# Reviewing a two-helix minibinder against a DUF4166 domain

One arginine stands out on this surface. Nearly everything around it is greasy, a patch of leucine, isoleucine, valine and proline, so a binder has to cover a broad apolar area while also dealing with a single positive charge at its side. The target is a DUF4166 domain-containing protein from Sphaerisporangium, and the binder is a 72-residue minibinder.

Target sequence: MSQESEDWMRRFHLGDETVAGTGELSVRRGAGPLAGVLCALLRLPRTGDCVPVRVVVHRRPARRAGHTGPPPLVEHWVRDIGGHRLTTTQVRTGPHGRERHGLLLVHTRTTATPGEVTVTQERAVLGAGPLAIPLPARAAPQASARAWTTSGADVRFRIEVRVALPVIGPLLSYSGHLDEAGA

Starting design: DFEEVIRKNREEAKGLSPEDRDLFERIAAFAERYYQKAEDSDDDDDEDEHLAKTAFLLYRIVFRILVAQANN

This is the structural model for those sequences.
């Protein structure tokens, strides 16, 4: 059970095939009025318990620039959280990812142990191309995600995601679990 | 009003460090491009309008953060 769940969690986050998961989340928007306005404008889910979630991660290899190292993967993460659809595109090369969230490009690093996967933000960039604006940490969103297995549980793994802004504070967080689903 | 907010914020931005003023002006120009794109659209494209509002909101958020940090 635990090893099977650890293997599934790793394939879900770091594998090279299309995967899907379903589960339930507890969702919390930030308490301040600005967090509420920002979440509504970004069409992010409302605060709630027992919110159904479905995640599909579509994967394909990207075209390689050279012959060394593993090829990058293009990932399309489709998240349906309580009827709110969130789609992101990312390119992952080993532990390093570049995730497009609308107007933001977020550079991430994934760290994995047998029972835990952590995704941390290294930097954020506003826009794309030659006019893109790297945001210094003091002005960038701060995002992190954690997934872990729980011994004896009927679910594959638990998750926790937190997004905050400097000075302003928490924007959105959610936690819950995911189970294996058909893609 | 988008243009009035930009103009007002430029007065307050004079109190920021040169590095933060440059960041502010680059983000303002970024938001202006999306605002102009939404104005140039001949149809009521909800996506163009949504992106413009989002870019403008992000501009205002970053400016508020920079000013708050400068006052610390």
């Amino acid at each position: 059970m635990s090893q099977e769940s650890e293997d599934w969690m790793r394939r879900f986050h770091l594998g090279d095939e299309t995967v899907a998961g379903t589960g339930e989340l507890s969702v919390r928007r930030g308490a301040g009025p600005l967090a509420g306005v920002l979440c509504a404008l970004l069409r992010l889910p409302r605060t709630g318990d027992c919110v159904p979630v479905r995640v599909v991660v579509h994967r394909r290899p990207a075209r390689r620039a050279g012959h060394t190292g593993p090829p990058p993967l293009v990932e399309h993460w489709v998240r349906d959280i309580g009827g709110h659809r969130l789609t992101t595109t990312q390119v992952r090369t080993g532990p390093h990812g570049r995730e497009r969230h609308g107007l933001l490009l977020v550079h991430t690093r994934t760290t994995a142990t047998p029972g835990e996967v952590t995704v941390t933000q290294e930097r954020a960039v506003l826009g794309a191309g030659p006019l893109a604006i790297p945001l210094p940490a003091r002005a960038a969103p701060q995002a992190s995600a954690r997934a872990w297995t729980t011994s004896g549980a009927d679910v594959r793994f638990r998750i926790e995601v937190r997004v905050a802004l400097p000075v302003i504070g928490p924007l959105l967080s959610y936690s819950g679990h995911l189970d294996e689903a058909g893609a | 009003d988008f243009e009035e907010v930009i103009r007002k914020n430029r007065e307050e931005a004079k109190g920021l460090s040169p590095e933060d003023r440059d960041l502010f002006e680059r983000i303002a120009a970024f938001a202006e491009r999306y605002y102009q794109k939404a104005e140039d659209s001949d149809d009521d494209d909800d996506e163009d309008e949504h992106l413009a509002k989002t870019a403008f909101l992000l501009y205002r958020i970053v400016f508020r953060i920079l000013v708050a940090q400068a006052n610390n």

All structures and all effects on binding described here are computed by a structure prediction model; none has been measured at the bench.

The arginine is R138 of the target. In the starting design, D20 on binder helix 2 forms a salt bridge with it, and the side chain of Q69 on helix 3 hydrogen-bonds to its backbone. The rest of the interface is mostly apolar. Helix 2 lays L23, R26, I27 and F30 along target loop residues such as I133 and P136 and strand residue L126. Helix 3 covers target helix residues L34, L38 and L41 with L57 and I61, and reaches P166, V167 and I168 with I65 and A68. Each mutant below is compared with the parent sequence, meaning the best design so far.

## 1. I61N

This mutant swaps an isoleucine in the middle of helix 3 for asparagine. Predicted affinity is much lower, and the parent sequence stays as it was. In the parent, I61 sits against L34 of the target. With N61, the model no longer settles on a binding pose it can trust, so there are no new contacts to read. A likely reason is that a polar amide is a poor partner for leucine.

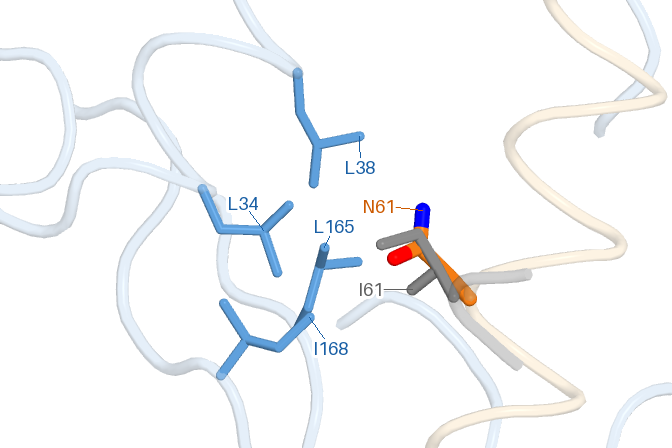
I61N on the binder, with the old side chain in gray, the new one in orange and target residues L34, L38, L165 and I168 in blue. In every panel, a dashed line is a polar contact in that particular model; the text counts only contacts that most of the models share.

## 2. L23A and I65D

Two changes arrive together here: L23A on helix 2 and I65D on helix 3. The pair is predicted to impair binding severely, and neither is kept. L23 had covered P136 of the target, while I65 had rested on P166 and I168. The mutant yields no reliable pose. L23A removes apolar bulk and I65D puts a negative charge among apolar residues, so either could plausibly hurt, but the pair cannot show how the loss divides.

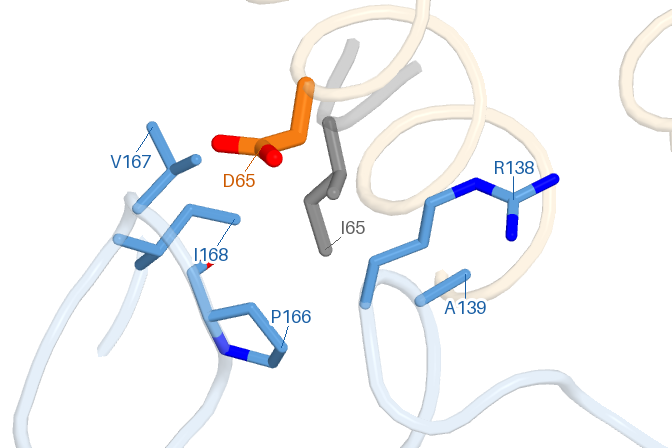
I65D laid onto the earlier design's pose, near target residues R138, A139, P166, V167 and I168.

## 3. L58F

On helix 3, the leucine at position 58 becomes phenylalanine. The predicted effect is positive, and the change is carried into the parent sequence. L58 had touched L103 in a target loop; F58 instead leans on L126, in a neighboring strand. The larger aromatic ring probably suits this apolar surface by offering more of its own apolar area.

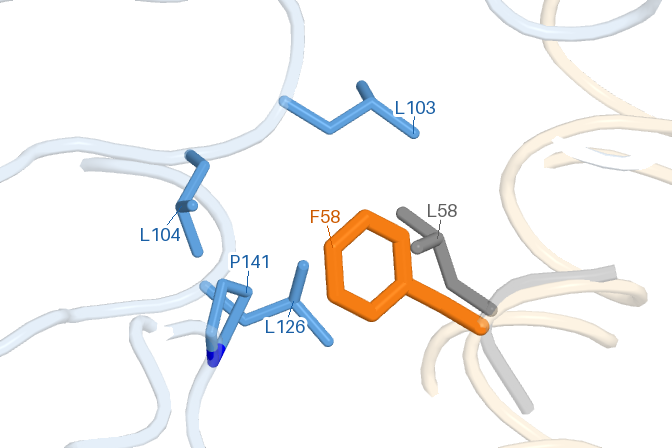
L58F on the binder, with target residues L103, L104, L126 and P141.

## 4. E19D and E47P

This mutant shortens an acid on helix 2 (E19D) and places a proline near the start of helix 3 (E47P). Predicted affinity decreases sharply, and the parent sequence is unchanged. E19 had only a light contact with R138, and E47 an equally light one with R43; both fade. H50 still meets L41, and F58 picks up L135, which evidently does not compensate. Proline fits poorly within a helix and may be part of the problem, though the two changes are not separated.

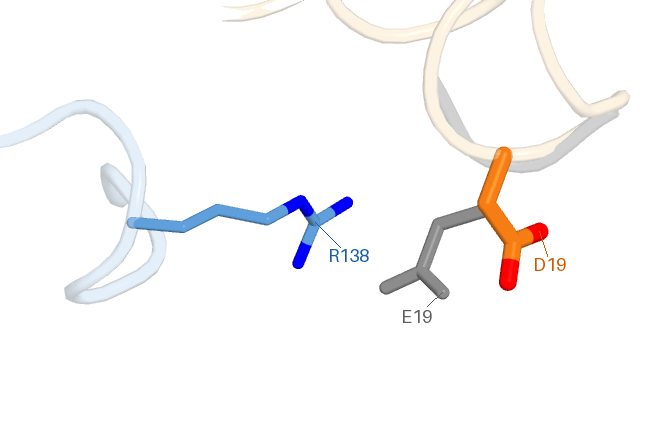
E19D on the binder, beside target residue R138.

## 5. A68L

Near the end of helix 3, alanine 68 becomes leucine. The mutant is predicted to impair binding, and the alanine stays. Before and after, residue 68 rests on V167 of the target, and F58 even gains L135. The listed contacts therefore do not account for the drop. One possibility is that the bigger side chain is harder to fit here.

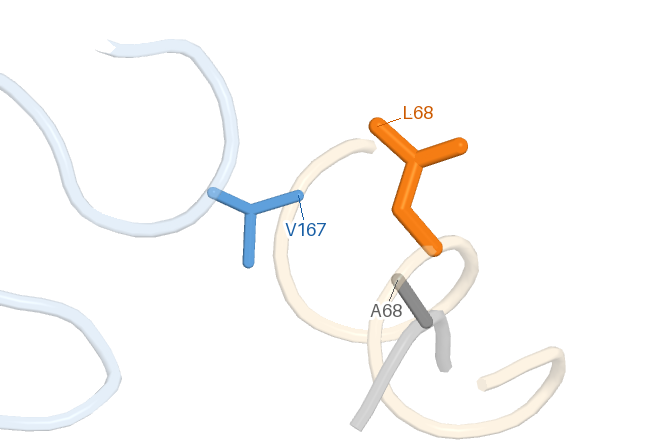
A68L on the binder, against target residue V167.

## 6. L66M

This change is also on helix 3, replacing leucine 66 with methionine at the fringe of the interface. Predicted affinity is lower, so the parent sequence keeps L66. That leucine had grazed R138 and A139; M66 keeps only the faint touch on R138. Elsewhere, R33 on helix 2 lets go of L131 while F58 gains L135. The lost contacts fit the direction of the result, but they are small and offer only a partial explanation.

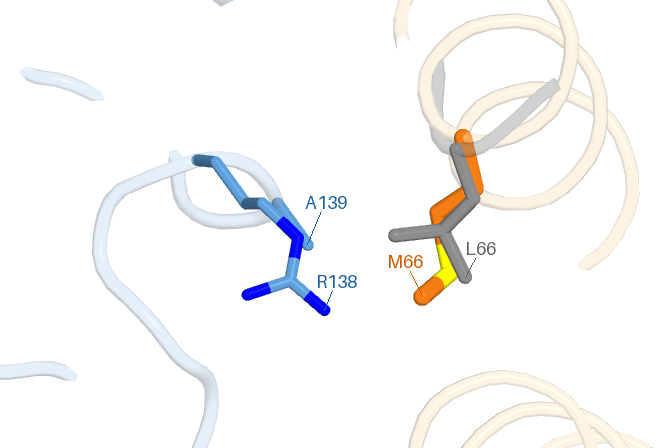
L66M on the binder, near target residues R138 and A139.

## 7. E19D and R26H

Both changes are on helix 2: E19D, now with a different partner, and R26H. The predicted effect is strongly negative, and neither change is adopted. In the parent, E19 lightly touches R138 and R26 lies against I133. The mutant gives no dependable pose. Histidine is shorter than arginine and may cover I133 less well, but the fault could lie with either change or with both.

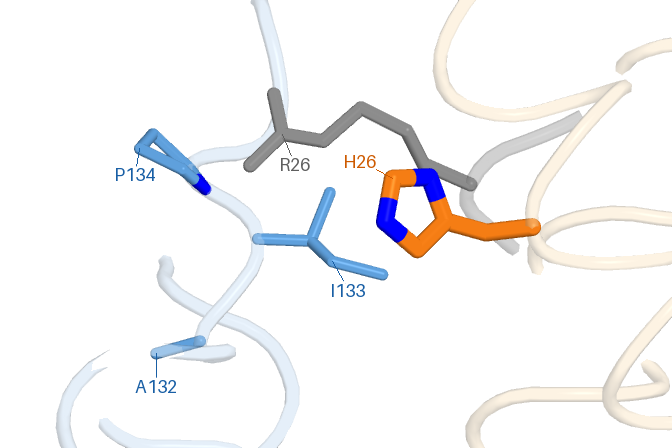
R26H laid onto the earlier design's pose, near target residues A132, I133 and P134.

## 8. R33F

Further along helix 2, arginine 33 becomes phenylalanine. This mutant is predicted to improve binding, and the parent sequence now carries both L58F and R33F. The contact partner is the same before and after: L131, in a target loop. What changes is the character of the contact, since an apolar aromatic ring is likely a better match for leucine than a charged side chain.

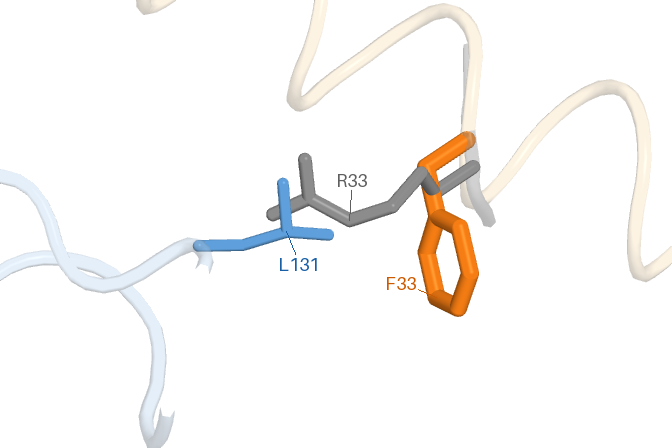
R33F on the binder, against target residue L131.

## 9. F30L

At position 30, central on helix 2, phenylalanine is replaced by leucine. Predicted affinity decreases, and F30 remains. The phenylalanine spans L103, L126, G127 and I133 of the target. L30 holds on to the last three and adds L131, but gives up L103. The number of partners is thus no guide here; the smaller, non-aromatic side chain probably fills the site less completely.

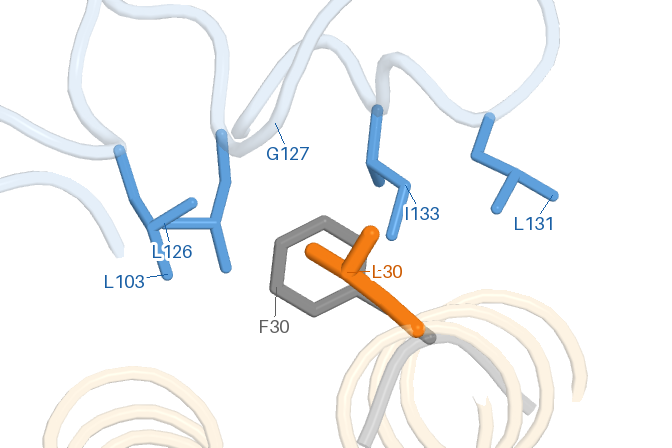
F30L on the binder, with target residues L103, L126, G127, L131 and I133.

## 10. L51Q

Leucine 51, near the start of helix 3, becomes glutamine. Predicted affinity is essentially unchanged, and the parent sequence keeps its leucine. L51 rests on L103 of the target, and Q51 merely grazes it. Since weakening this contact costs nothing noticeable in the prediction, the position seems to contribute little and to tolerate a polar side chain.

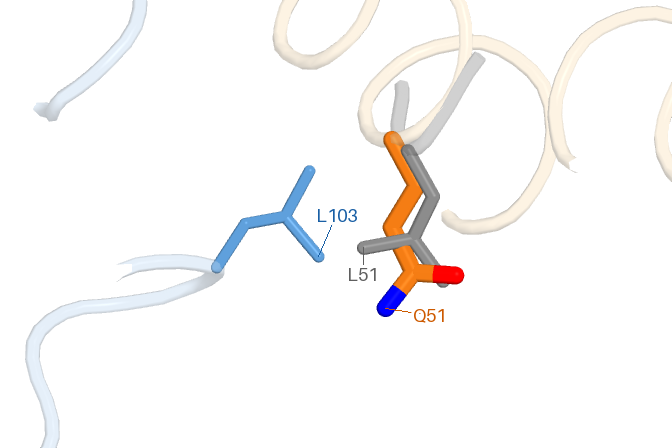
L51Q on the binder, beside target residue L103.

## 11. F30N

Position 30 is altered again, this time from phenylalanine to asparagine. The mutant is predicted to impair binding badly, and F30 stays. N30 gains a side-chain hydrogen bond to the backbone of L131 and still touches I133, but loses L103, L126 and G127. One polar contact apparently cannot repay the loss of a large apolar surface.

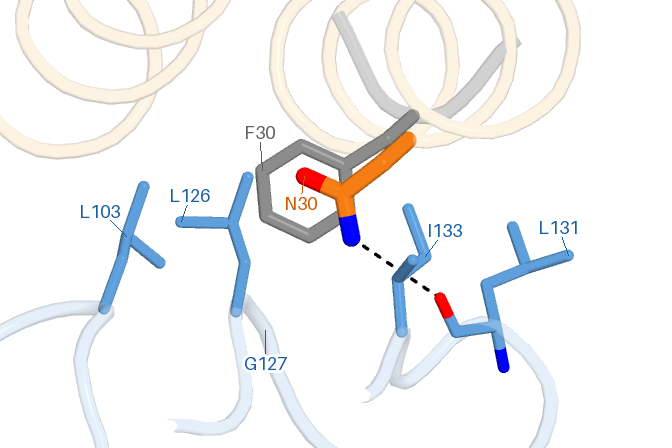
F30N on the binder, with target residues L103, L126, G127, L131 and I133.

## 12. Q69F

Near the end of helix 3, glutamine 69 becomes phenylalanine. Predicted affinity is far lower, and the glutamine is retained. Q69 hydrogen-bonds through its side chain to the backbone of R138 and also lies on V167. F69 covers both R138 and V167, but it cannot make that side-chain hydrogen bond. Its loss is a likely contributor, which would make this a spot where added greasy bulk is no substitute for polarity.

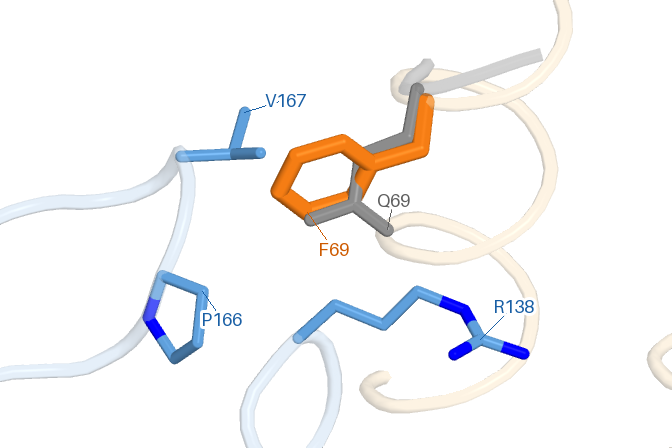
Q69F on the binder, near target residues R138, P166 and V167.

## 13. A55K and L57E

Two charged residues enter helix 3 together, through A55K and L57E. The predicted effect is strongly negative, and the parent sequence is untouched. A55 had brushed L103, while L57 sat on L38 and L41 of a target helix. No trustworthy pose remains. Charge set against leucines is a plausible cause, though the two changes cannot be judged apart.

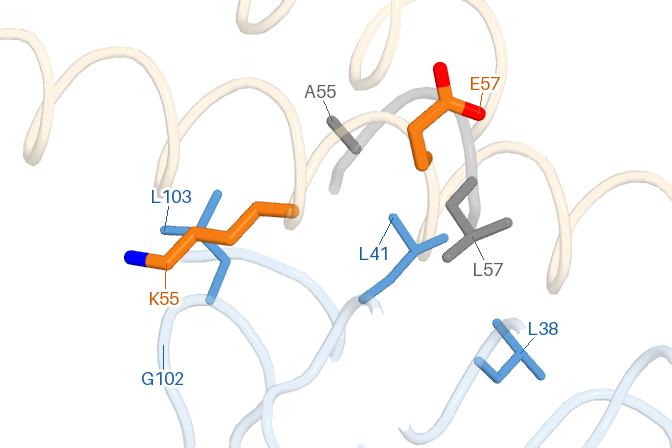
L57E and A55K on the binder, with target residues L38, L41, G102 and L103.

## 14. I27F and L57Y

This mutant places an aromatic residue on each helix: I27F on helix 2 and L57Y on helix 3. Predicted affinity falls steeply, and neither change is kept. Yet F27 touches more than I27 did, adding L126 and L135 to I133, and Y57 trades L38 for V37 while holding L41. The contacts do not explain so large a loss. Crowding from the added bulk is possible, but unproven.

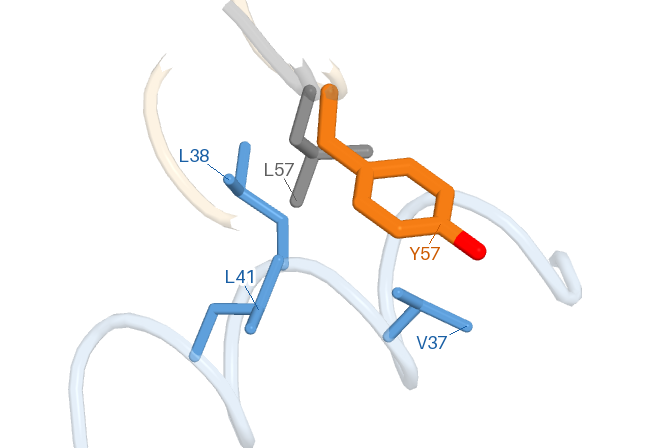
L57Y on the binder, against target residues V37, L38 and L41.

## 15. L57V and R64E

The last mutant pairs L57V with R64E, both on helix 3. It is predicted to improve binding, and both changes join the parent sequence. V57 keeps L38 and L41 and adds V37, while residue 64 moves from a faint touch on L34 to a contact with I168. F58 also reaches L38 and I65 reaches A139, although Q69 gives up V167. The smaller apolar valine evidently suits its site, but the gain belongs to the pair.

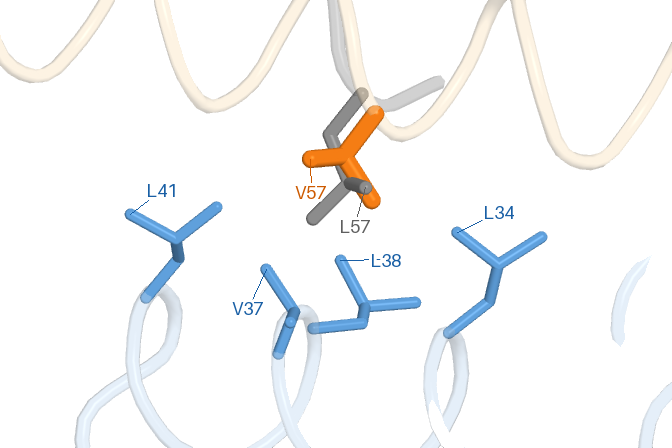
L57V on the binder, with target residues L34, V37, L38 and L41.

## The final design

The best design overall is this last mutant, which carries L58F, R33F, L57V and R64E. Its predicted affinity is far higher than that of the starting design, and the model is confident of the interface. Both E19 and D20 now form salt bridges with R138.

Final design: DFEEVIRKNREEAKGLSPEDRDLFERIAAFAEFYYQKAEDSDDDDDEDEHLAKTAFVFYRIVFEILVAQANN

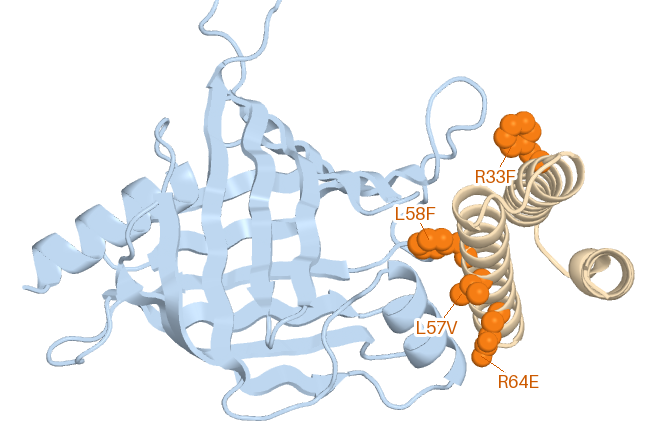
The whole final complex, with the target in pale blue, the binder in pale orange and the side chains that differ from the start as orange spheres.

## What this target wants from a binder

The predictions favor an apolar face on both helices, with a few polar residues placed around R138. Position 30 has the clearest case: phenylalanine outperforms leucine, and asparagine does far worse. Phenylalanine is also favored at 58, over leucine, and at 33, over arginine. Position 61 needs an apolar side chain, as asparagine there is heavily penalized.

More bulk is not always better. Alanine is preferred to leucine at 68, and at 57 valine appears in a successful pair while tyrosine and glutamate appear in failed ones. Leucine is modestly supported over methionine at 66, and 51 accepts either leucine or glutamine.

Around R138, the predictions favor keeping glutamine at 69 and the acids at 19 and 20. Aspartate at 19 failed twice, but always alongside another change, and position 20 was never varied. The same caution covers R26H, L23A, I65D, E47P and the gain from R64E: each was seen only in company, so each deserves a test on its own.